A methionine, with its flexible, sulfur-bearing side chain, sits among leucines and glutamates on a mostly helical surface of a DUF5071 domain-containing protein from Paenibacillus. That protein is our target, and the binder is a nanobody.

The target sequence: MGAGGVGYIMNNEDEYWPRSAEDRERWASLRAWEPERLEPHIPALLAWLKTGDAGSVEAAAALLPLEYALIVPIRSILKGGDARWKAAVLERLVADLPKDVALELAPDLLTLAMSESEADVEEGVDELAEELLSRWL

The starting nanobody: EVQLVESGGGLVQPGGSLRLSCAASGGTFSLYKMGWFRQAPGKEREFVAAINLLLGVIAYADSVKGRFTISADNSKNTAYLQMNSLKPEDTAVYYCAKYWYVHLRDWGQGTLVTVSS

Structure prediction before any mutation:
Amino acid sequence: MGAGGVGYIMNNEDEYWPRSAEDRERWASLRAWEPERLEPHIPALLAWLKTGDAGSVEAAAALLPLEYALIVPIRSILKGGDARWKAAVLERLVADLPKDVALELAPDLLTLAMSESEADVEEGVDELAEELLSRWL
Amino acid sequence: EVQLVESGGGLVQPGGSLRLSCAASGGTFSLYKMGWFRQAPGKEREFVAAINLLLGVIAYADSVKGRFTISADNSKNTAYLQMNSLKPEDTAVYYCAKYWYVHLRDWGQGTLVTVSS
């Protein structure tokens, strides 16, 4: 009923979902999932990037093969107000995407590189965005 | 050292159009990143549009996408902002900015755009 009763249709996947950053067996299992199975979980994996722990490394590895499916969810984060999350996504995921995939985010990166947000500047979001754009020159 | 001069502001009725210009001197466009920002009275300055000439990349704020168009003419060292379908909410002082490197920006003095019936 309560929080534990929020057992949605994802109950089967809860058995195989990583329980913590250190759940190496389940993280390894995710690498074998088909893209279509992973796609509904992109938001959860992106949230894990924010943590900065070992799970963030595993989450990035699970996300990278999804390539173009990542663009809309990433854009949503980059347009949001969580500067630490933006920095994490840029540094840990966007930086490792294939160039043709990452170029879909070029307008978003240009906007961030010119950000006047104090939070973005403090977290280095503008510098990370500029660095990524500069790689393509 | 780069000097930026905006022009083309004025009073226009809702639904109208204006074309802003940003003439740059004292530099080159070979590494130009140009942007337009605006500041309404009592509000923070906000991003409007940007262009990276080397990559051919253009970005717009969601509030102006489809109505505003940024462009540049390297032969004239001038960036432009074509503003169509103007709304009262577009009333602001518009600034152009030249973004050379991280944290290095030159700003113009601004040009006032007023959209009012």
């Amino acid at each position: 009923m309560g929080a534990g009763g929020v057992g949605y249709i994802m109950n089967n996947e809860d058995e195989y979902w990583p329980r913590s950053a250190e759940d190496r067996e389940r993280w390894a299992s995710l690498r074998a999932w088909e893209p279509e199975r992973l796609e509904p979980h992109i938001p959860a994996l992106l949230a894990w990037l924010k943590t900065g722990d070992a799970g963030s490394v595993e989450a990035a590895a699970a996300l990278l093969p999804l390539e173009y499916a990542l663009i809309v969810p990433i854009r949503s984060i980059l347009k949001g107000g969580d500067a630490r999350w933006k920095a994490a996504v840029l540094e840990r995921l966007v930086a490792d995407l294939p160039k043709d995939v990452a170029l879909e985010l070029a307008p978003d990166l240009l906007t961030l590189a010119m950000s006047e947000s104090e939070a973005d500047v403090e977290e280095g979001v503008d510098e990370l965005a500029e660095e990524l754009l500069s790689r393509w020159l | 050292e780069v000097q930026l001069v905006e022009s083309g502001g004025g009073l226009v009725q809702p639904g109208g159009s204006l074309r802003l210009s940003c003439a740059a001197s004292g530099g080159t466009f070979s590494l130009y990143k140009m942007g337009w920002f605006r500041q309404a009275p009592g509000k923070e300055r906000e991003f409007v549009a940007a262009i990276n000439l080397l990559l051919g990349v253009i970005a717009y704020a969601d509030s102006v996408k489809g109505r505003f168009t940024i462009s540049a003419d390297n032969s004239k060292n001038t960036a432009y902002l074509q503003m169509n379908s103007l709304k009262p909410e577009d009333t602001a002082v518009y600034y152009c900015a030249k973004y050379w490197y991280v944290h290095l920006r030159d700003w113009g003095q601004g040009t006032l755009v007023t959209v009012s019936s």

All structures and binding effects here are computed predictions, and experiments might tell a different story. Residues are numbered sequentially along each chain, without an antibody numbering scheme. Every replacement is made in the binder, and each round is compared with the parent sequence, the best design up to that point.

## Round 1: A59L/Y99K

What happens if we pair A59L in CDR2 with Y99K in CDR3? The pair is predicted to weaken binding sharply. The binder's A59 rests against target P107 and L110, while its Y99 touches target A113 and M114 and hydrogen-bonds to the A113 backbone. The variant cannot be placed reliably on the target. Leucine may crowd its neighbours, or lysine may bring charge to a nonpolar patch, but we cannot separate the two effects.

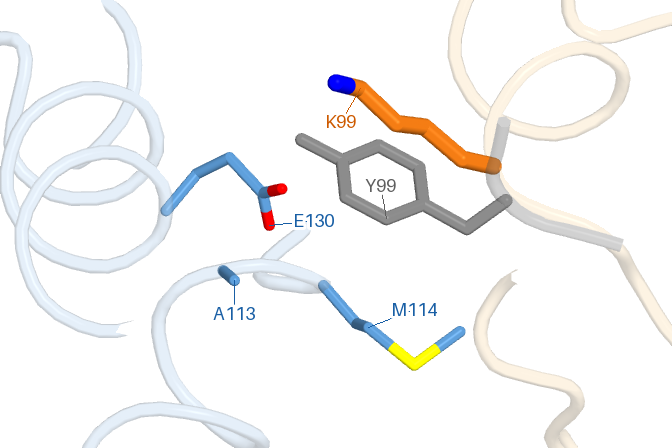
Y99K is overlaid on the parent's pose, with the old side chain gray, the new one orange, and target A113, M114 and E130 blue. Throughout, dashed lines are the polar contacts of just the one model drawn; the discussion ignores those that don't recur across predictions.

## Round 2: V57N

How does a polar amide in CDR2, V57N, compare with valine? It is predicted to weaken binding greatly. Valine lies against target A106, P107 and L110, all nonpolar, and with asparagine no dependable bound arrangement emerges. The amide probably gives up its water here without finding hydrogen-bond partners in return.

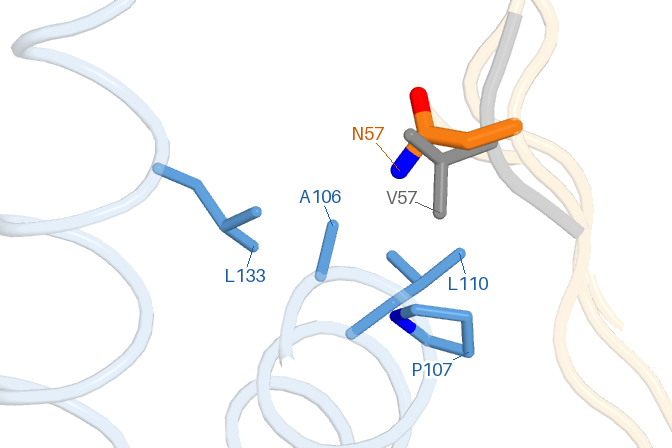
V57N is superimposed on the parent's pose beside target A106, P107, L110 and L133.

## Round 3: V57I/A59E

What about changing two CDR2 positions with V57I/A59E? A large loss of binding strength is predicted. Both original side chains meet target P107 and L110, and the variant's placement is uncertain. Isoleucine preserves valine's chemistry, so a charged glutamate against this greasy patch is the likelier culprit, although the extra bulk at 57 could also matter.

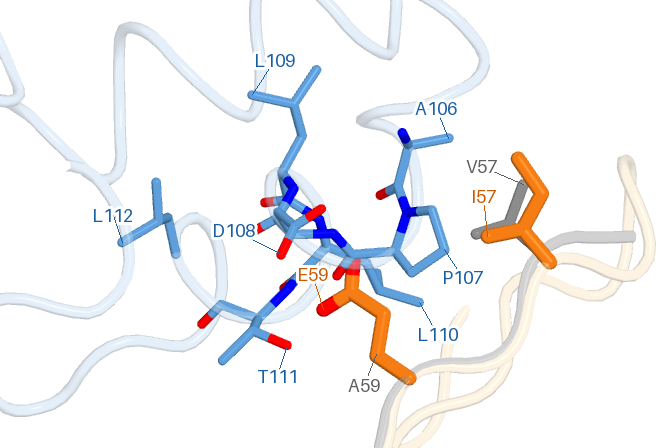
V57I/A59E is laid onto the parent's pose along target residues A106 to L112.

## Round 4: V102H

What does a ring in CDR3, from V102H, do? This replacement is predicted to weaken binding severely. Valine nestles against target E127 and E130, whereas histidine only grazes E127. Glutamate has a hydrocarbon stem beneath its charge, and a compact valine may fit against such stems better than a wider, polar ring.

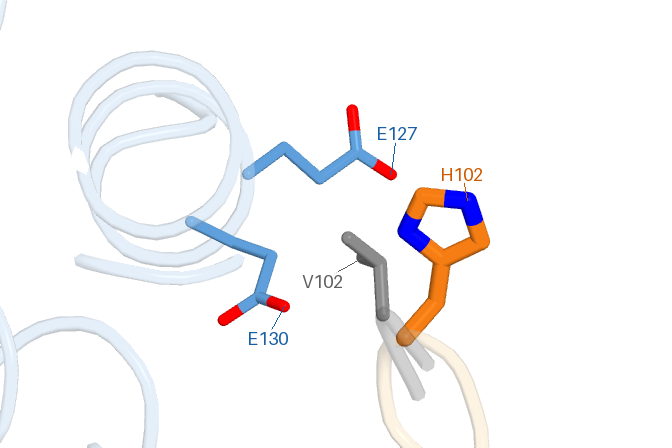
V102H is shown with target E127 and E130.

## Round 5: L54R/R105V

Suppose CDR2 gains an arginine and CDR3 loses one, through L54R/R105V: what follows? Predicted binding stays about the same, and the parent sequence is retained. Arginine at 54 leans on target L137 just as leucine does. Valine at 105 gives up the old arginine's packing and backbone hydrogen bond with target M114, while the binder's K33 picks up contact with that methionine. Either both positions are tolerant or the changes offset each other.

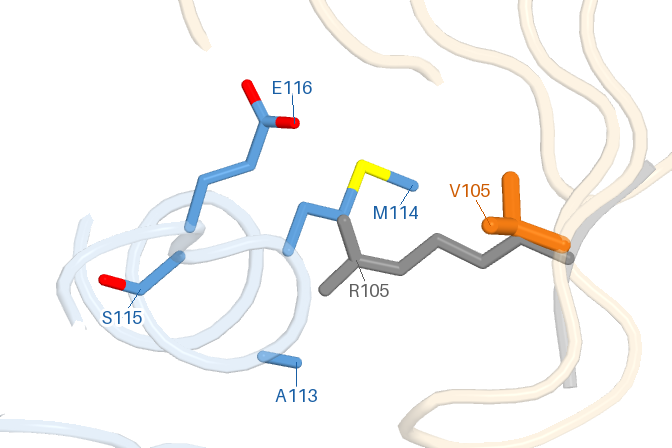
R105V appears beside target A113, M114, S115 and E116.

## Round 6: L31S

What comes of a small, polar side chain in CDR1, with L31S? It is predicted to strengthen binding, and it joins the parent sequence. Neither leucine nor serine keeps any lasting contact with the target, and elsewhere the binder's H103 loses its hydrogen bond to target D126. The contacts do not explain this gain.

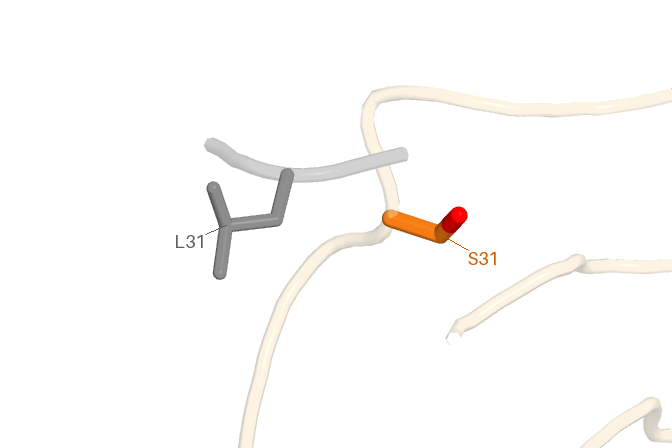
L31S is shown with the old binder laid onto the new pose and no target residue near enough to draw.

## Round 7: V102K

How does a positive charge in CDR3 fare, with V102K? The lysine is predicted to weaken binding greatly. In this parent, valine touches target A113, D126, E127 and E130, while lysine merely brushes E127. Hydrogen bonds gained from binder H103 to target D126 and from binder R105 to the target's S115 backbone do not compensate. Nearby acids evidently do not guarantee a salt bridge, and shape may count for more here.

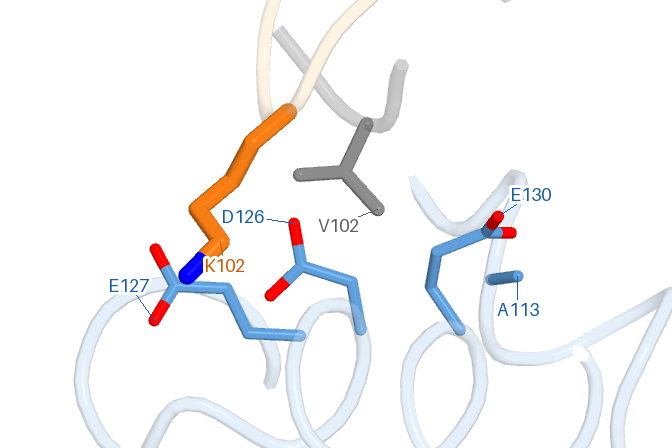
V102K is drawn among target A113, D126, E127 and E130.

## Round 8: G35L/Y99H

What if G35L in CDR1 accompanies Y99H in CDR3? Together they are predicted to weaken binding by a wide margin. The binder's G35 only just reaches target M114, and its Y99 lies against that same residue. No trustworthy pose is found for the variant. Leucine might take up room the methionine needs, or histidine might cover it less well than tyrosine.

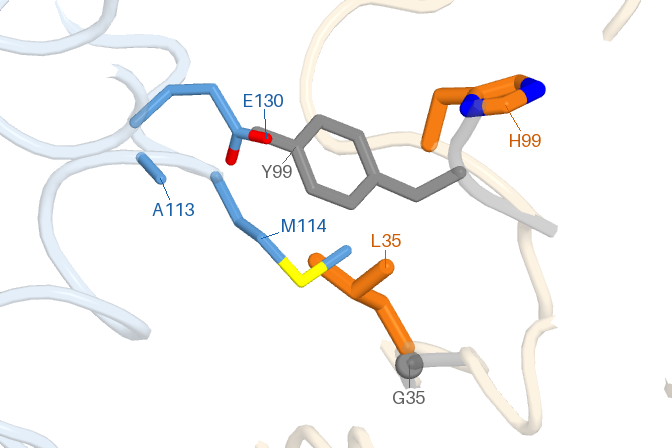
G35L/Y99H is overlaid on the parent's pose near target A113, M114 and E130.

## Round 9: L55K

And a lysine in CDR2, from L55K? Modelled binding weakens steeply. Leucine sits against target L133, W136 and L137, a hydrophobic cluster at the end of the chain, and the lysine variant has no well-defined bound position. A charged tip is plausibly a poor substitute for a branched hydrocarbon in that company.

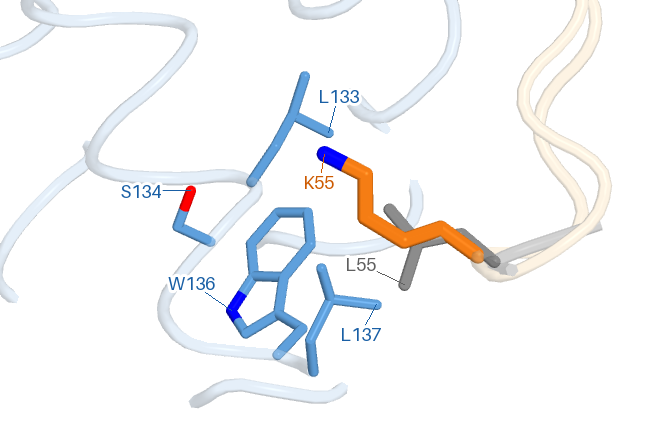
L55K is set onto the parent's pose beside target L133, S134, W136 and L137.

## Round 10: N52Y

What is the effect of an aromatic ring in CDR2, through N52Y? The tyrosine is predicted to strengthen binding and is carried forward alongside L31S. Both asparagine and tyrosine contact target L110, so the partner is unchanged. The broad ring probably offers that leucine a better nonpolar surface than the small amide does. The gain comes even though binder R105 stops packing against target M114.

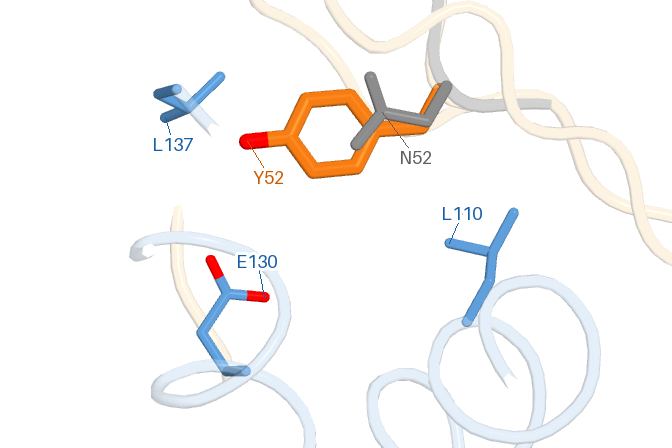
N52Y is shown with target L110, E130 and L137.

## Round 11: I58T/W100F

How does the design respond to I58T/W100F, which trims a side chain in each of CDR2 and CDR3? Binding is predicted to be essentially unchanged, so neither replacement is kept. Position 58 only skims target P107 and L110 with either side chain, and neither ring at 100 stays in contact with the target. Both positions seem peripheral, despite having sequence neighbours in the interface.

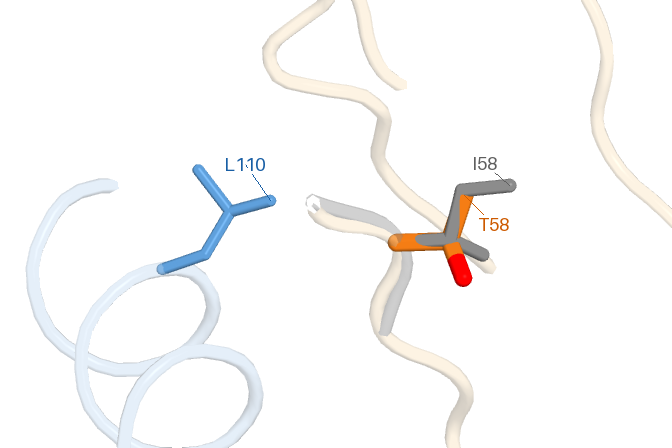
I58T appears next to target L110.

## Round 12: V102K with Y52

What does V102K do now that the parent sequence carries Y52? It is again predicted to weaken binding, though less drastically. Valine's packing against target D126, E127 and E130 gives way to a glancing touch on E127, and binder A50 loses contact with target M114. Seeing a loss in two backgrounds supports the inference that lysine fits this spot poorly.

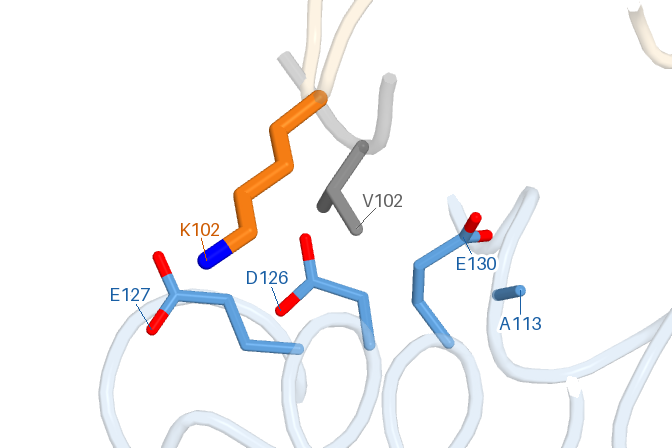
V102K is pictured with target A113, D126, E127 and E130.

## Round 13: L54P/H103R

What should we expect from L54P/H103R, a proline in CDR2 and an arginine in CDR3? This combination is predicted to strengthen binding, and both replacements enter the parent sequence. Histidine at 103 offers a hydrogen bond to target E127. Arginine forms salt bridges with target D126 and E127, hydrogen-bonds to the backbone of target V121, and lies against these residues as well.

Proline keeps leucine's contact with target L137, and binder V57 regains contact with target P107. Arginine's long reach and broad, charged head make it the likelier source of the gain, but neither replacement is tested alone.

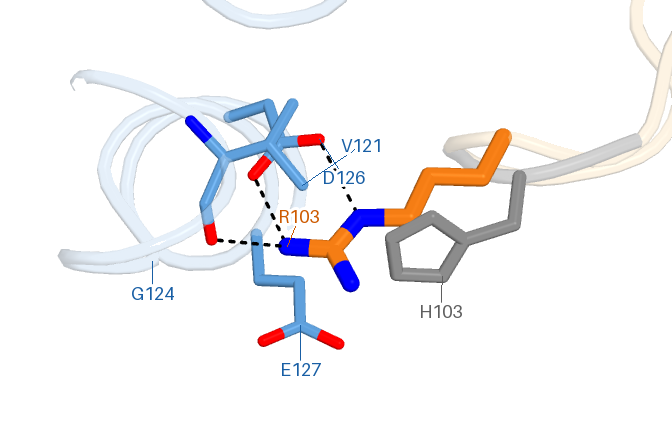
H103R is shown with target V121, G124, D126 and E127.

## Round 14: Y52V/L55H

Where does the CDR2 pair Y52V/L55H take us? It is predicted to weaken binding. Tyrosine at 52 now spans target L110 and L133, while valine reaches only L110. Histidine at 55 stays on target L137 and hydrogen-bonds to its backbone, but lacks leucine's contact with target W136.

The neighbours shift too: binder P54 leaves target L137, binder V57 trades target L110 for L137, and binder R105 gains a salt bridge with target E116. The new polar contacts apparently fail to repay the lost hydrophobic packing, though we cannot apportion the cost between the replacements.

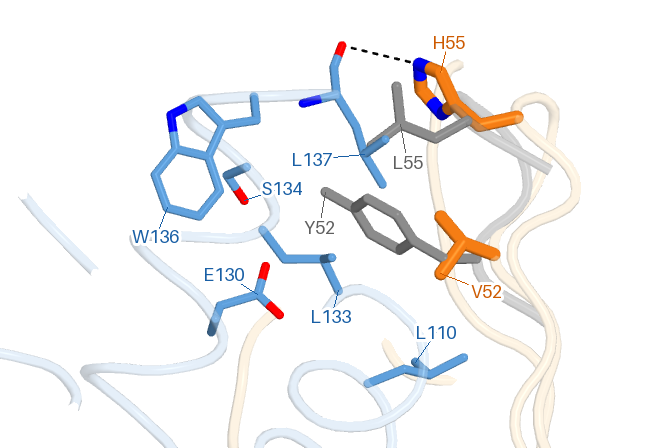
Y52V/L55H is drawn with target residues including L110, L133, W136 and L137.

## Round 15: L55F/A59H

What if CDR2 takes on two rings, with L55F/A59H? The prediction is for much weaker binding. In the parent, L55 meets target W136 and L137, and A59 meets target P107 and L110. The variant's pose is too uncertain to read. Each variant that enlarges position 59 has done badly, which suggests limited room, but each also carries a second replacement, so phenylalanine cannot be cleared.

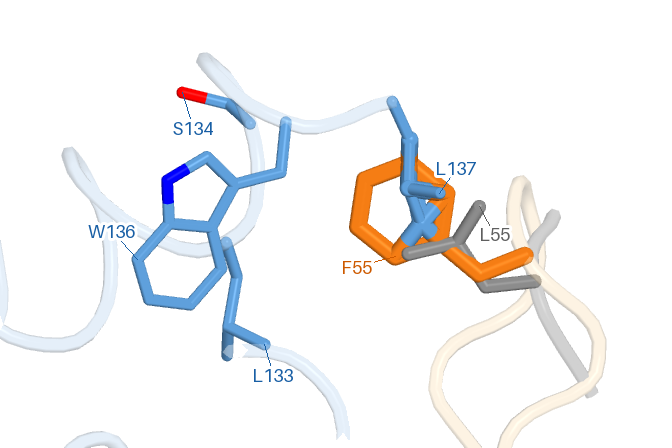
L55F is displayed beside target L133, S134, W136 and L137.

## Round 16: Y101S/V102Y

What happens when Y101S/V102Y moves a tyrosine one step along CDR3? The move is predicted to weaken binding. Serine at 101 loses the old tyrosine's faint contact with target E130. Tyrosine at 102 still meets target D126 and E127 but, unlike valine, misses E130. Binder R103 also loses its packing and salt bridge with target E127, perhaps because the bulky ring next door displaces it.

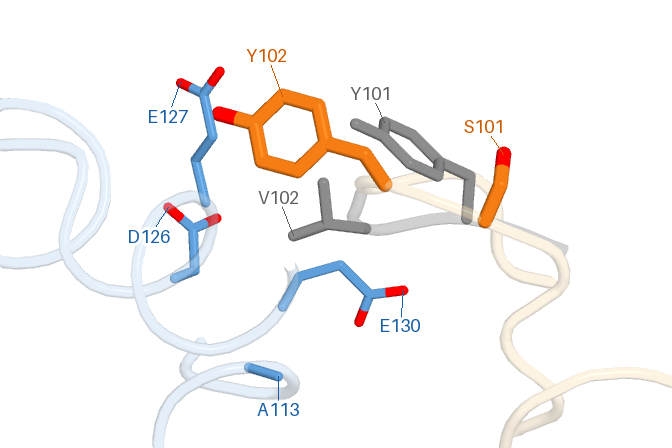
Y101S/V102Y is shown near target A113, D126, E127 and E130.

## Round 17: A50F

How does more hydrophobic surface in CDR2, from A50F, play out? It is predicted to weaken binding dramatically. Alanine tucks against target L110 and M114, and with phenylalanine the nanobody finds no convincing position on the target. The chemistry matches those neighbours, so the likely problem is size.

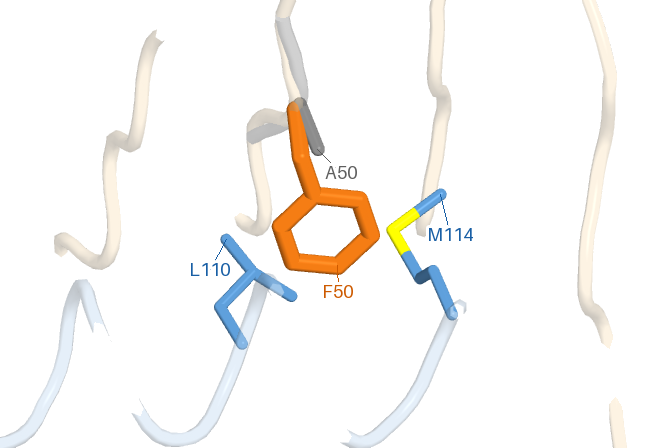
A50F is superimposed on the parent's pose with target L110 and M114.

## The resulting design

The best design overall carries L31S/N52Y/L54P/H103R. It is predicted to bind far more strongly than the starting nanobody, and its interface is modelled with confidence.

Its sequence: EVQLVESGGGLVQPGGSLRLSCAASGGTFSSYKMGWFRQAPGKEREFVAAIYLPLGVIAYADSVKGRFTISADNSKNTAYLQMNSLKPEDTAVYYCAKYWYVRLRDWGQGTLVTVSS

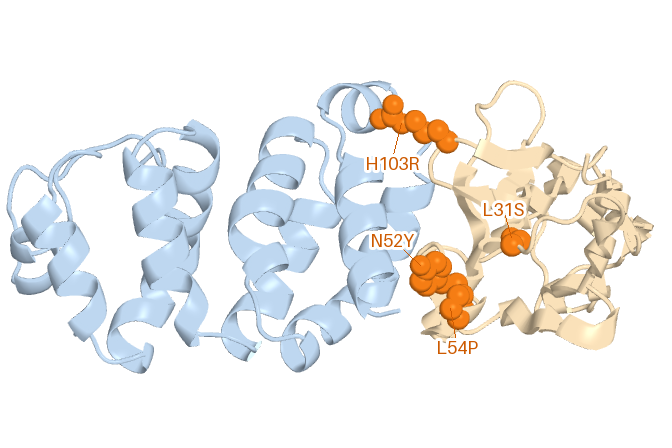
The whole final complex has the target in pale blue, the binder in pale orange, and the side chains changed by L31S/N52Y/L54P/H103R as orange spheres.

So what does this target want from a binder? The predictions favor a closely fitted, largely nonpolar CDR2 over the target's P107, L110, M114 and its L133, W136 and L137 cluster. On the binder, that means alanine at 50 and probably 59, tyrosine at 52, leucine at 55 and valine at 57, while 54 appears more tolerant. Binder Y99 helps cover target M114, and serine is favored over leucine at 31 for reasons the contacts leave open.

At the target's acidic patch, the favored design has K33 pairing with target E130, R103 pairing with target D126 and E127, and a compact V102 against these same acids. The framework contributes too, although no round tests it: binder F37 and W107 lie against target E116, binder F47 meets target T111, and binder R45 and D62 form salt bridges with target E116 and K79, respectively.

The predictions argue against bulk at binder position 50 and probably 59, polar or charged side chains at 55 and 57, and long or ring-shaped ones at 102. Positive charge is favored where it can actually reach an acid, as it does from 33 and 103.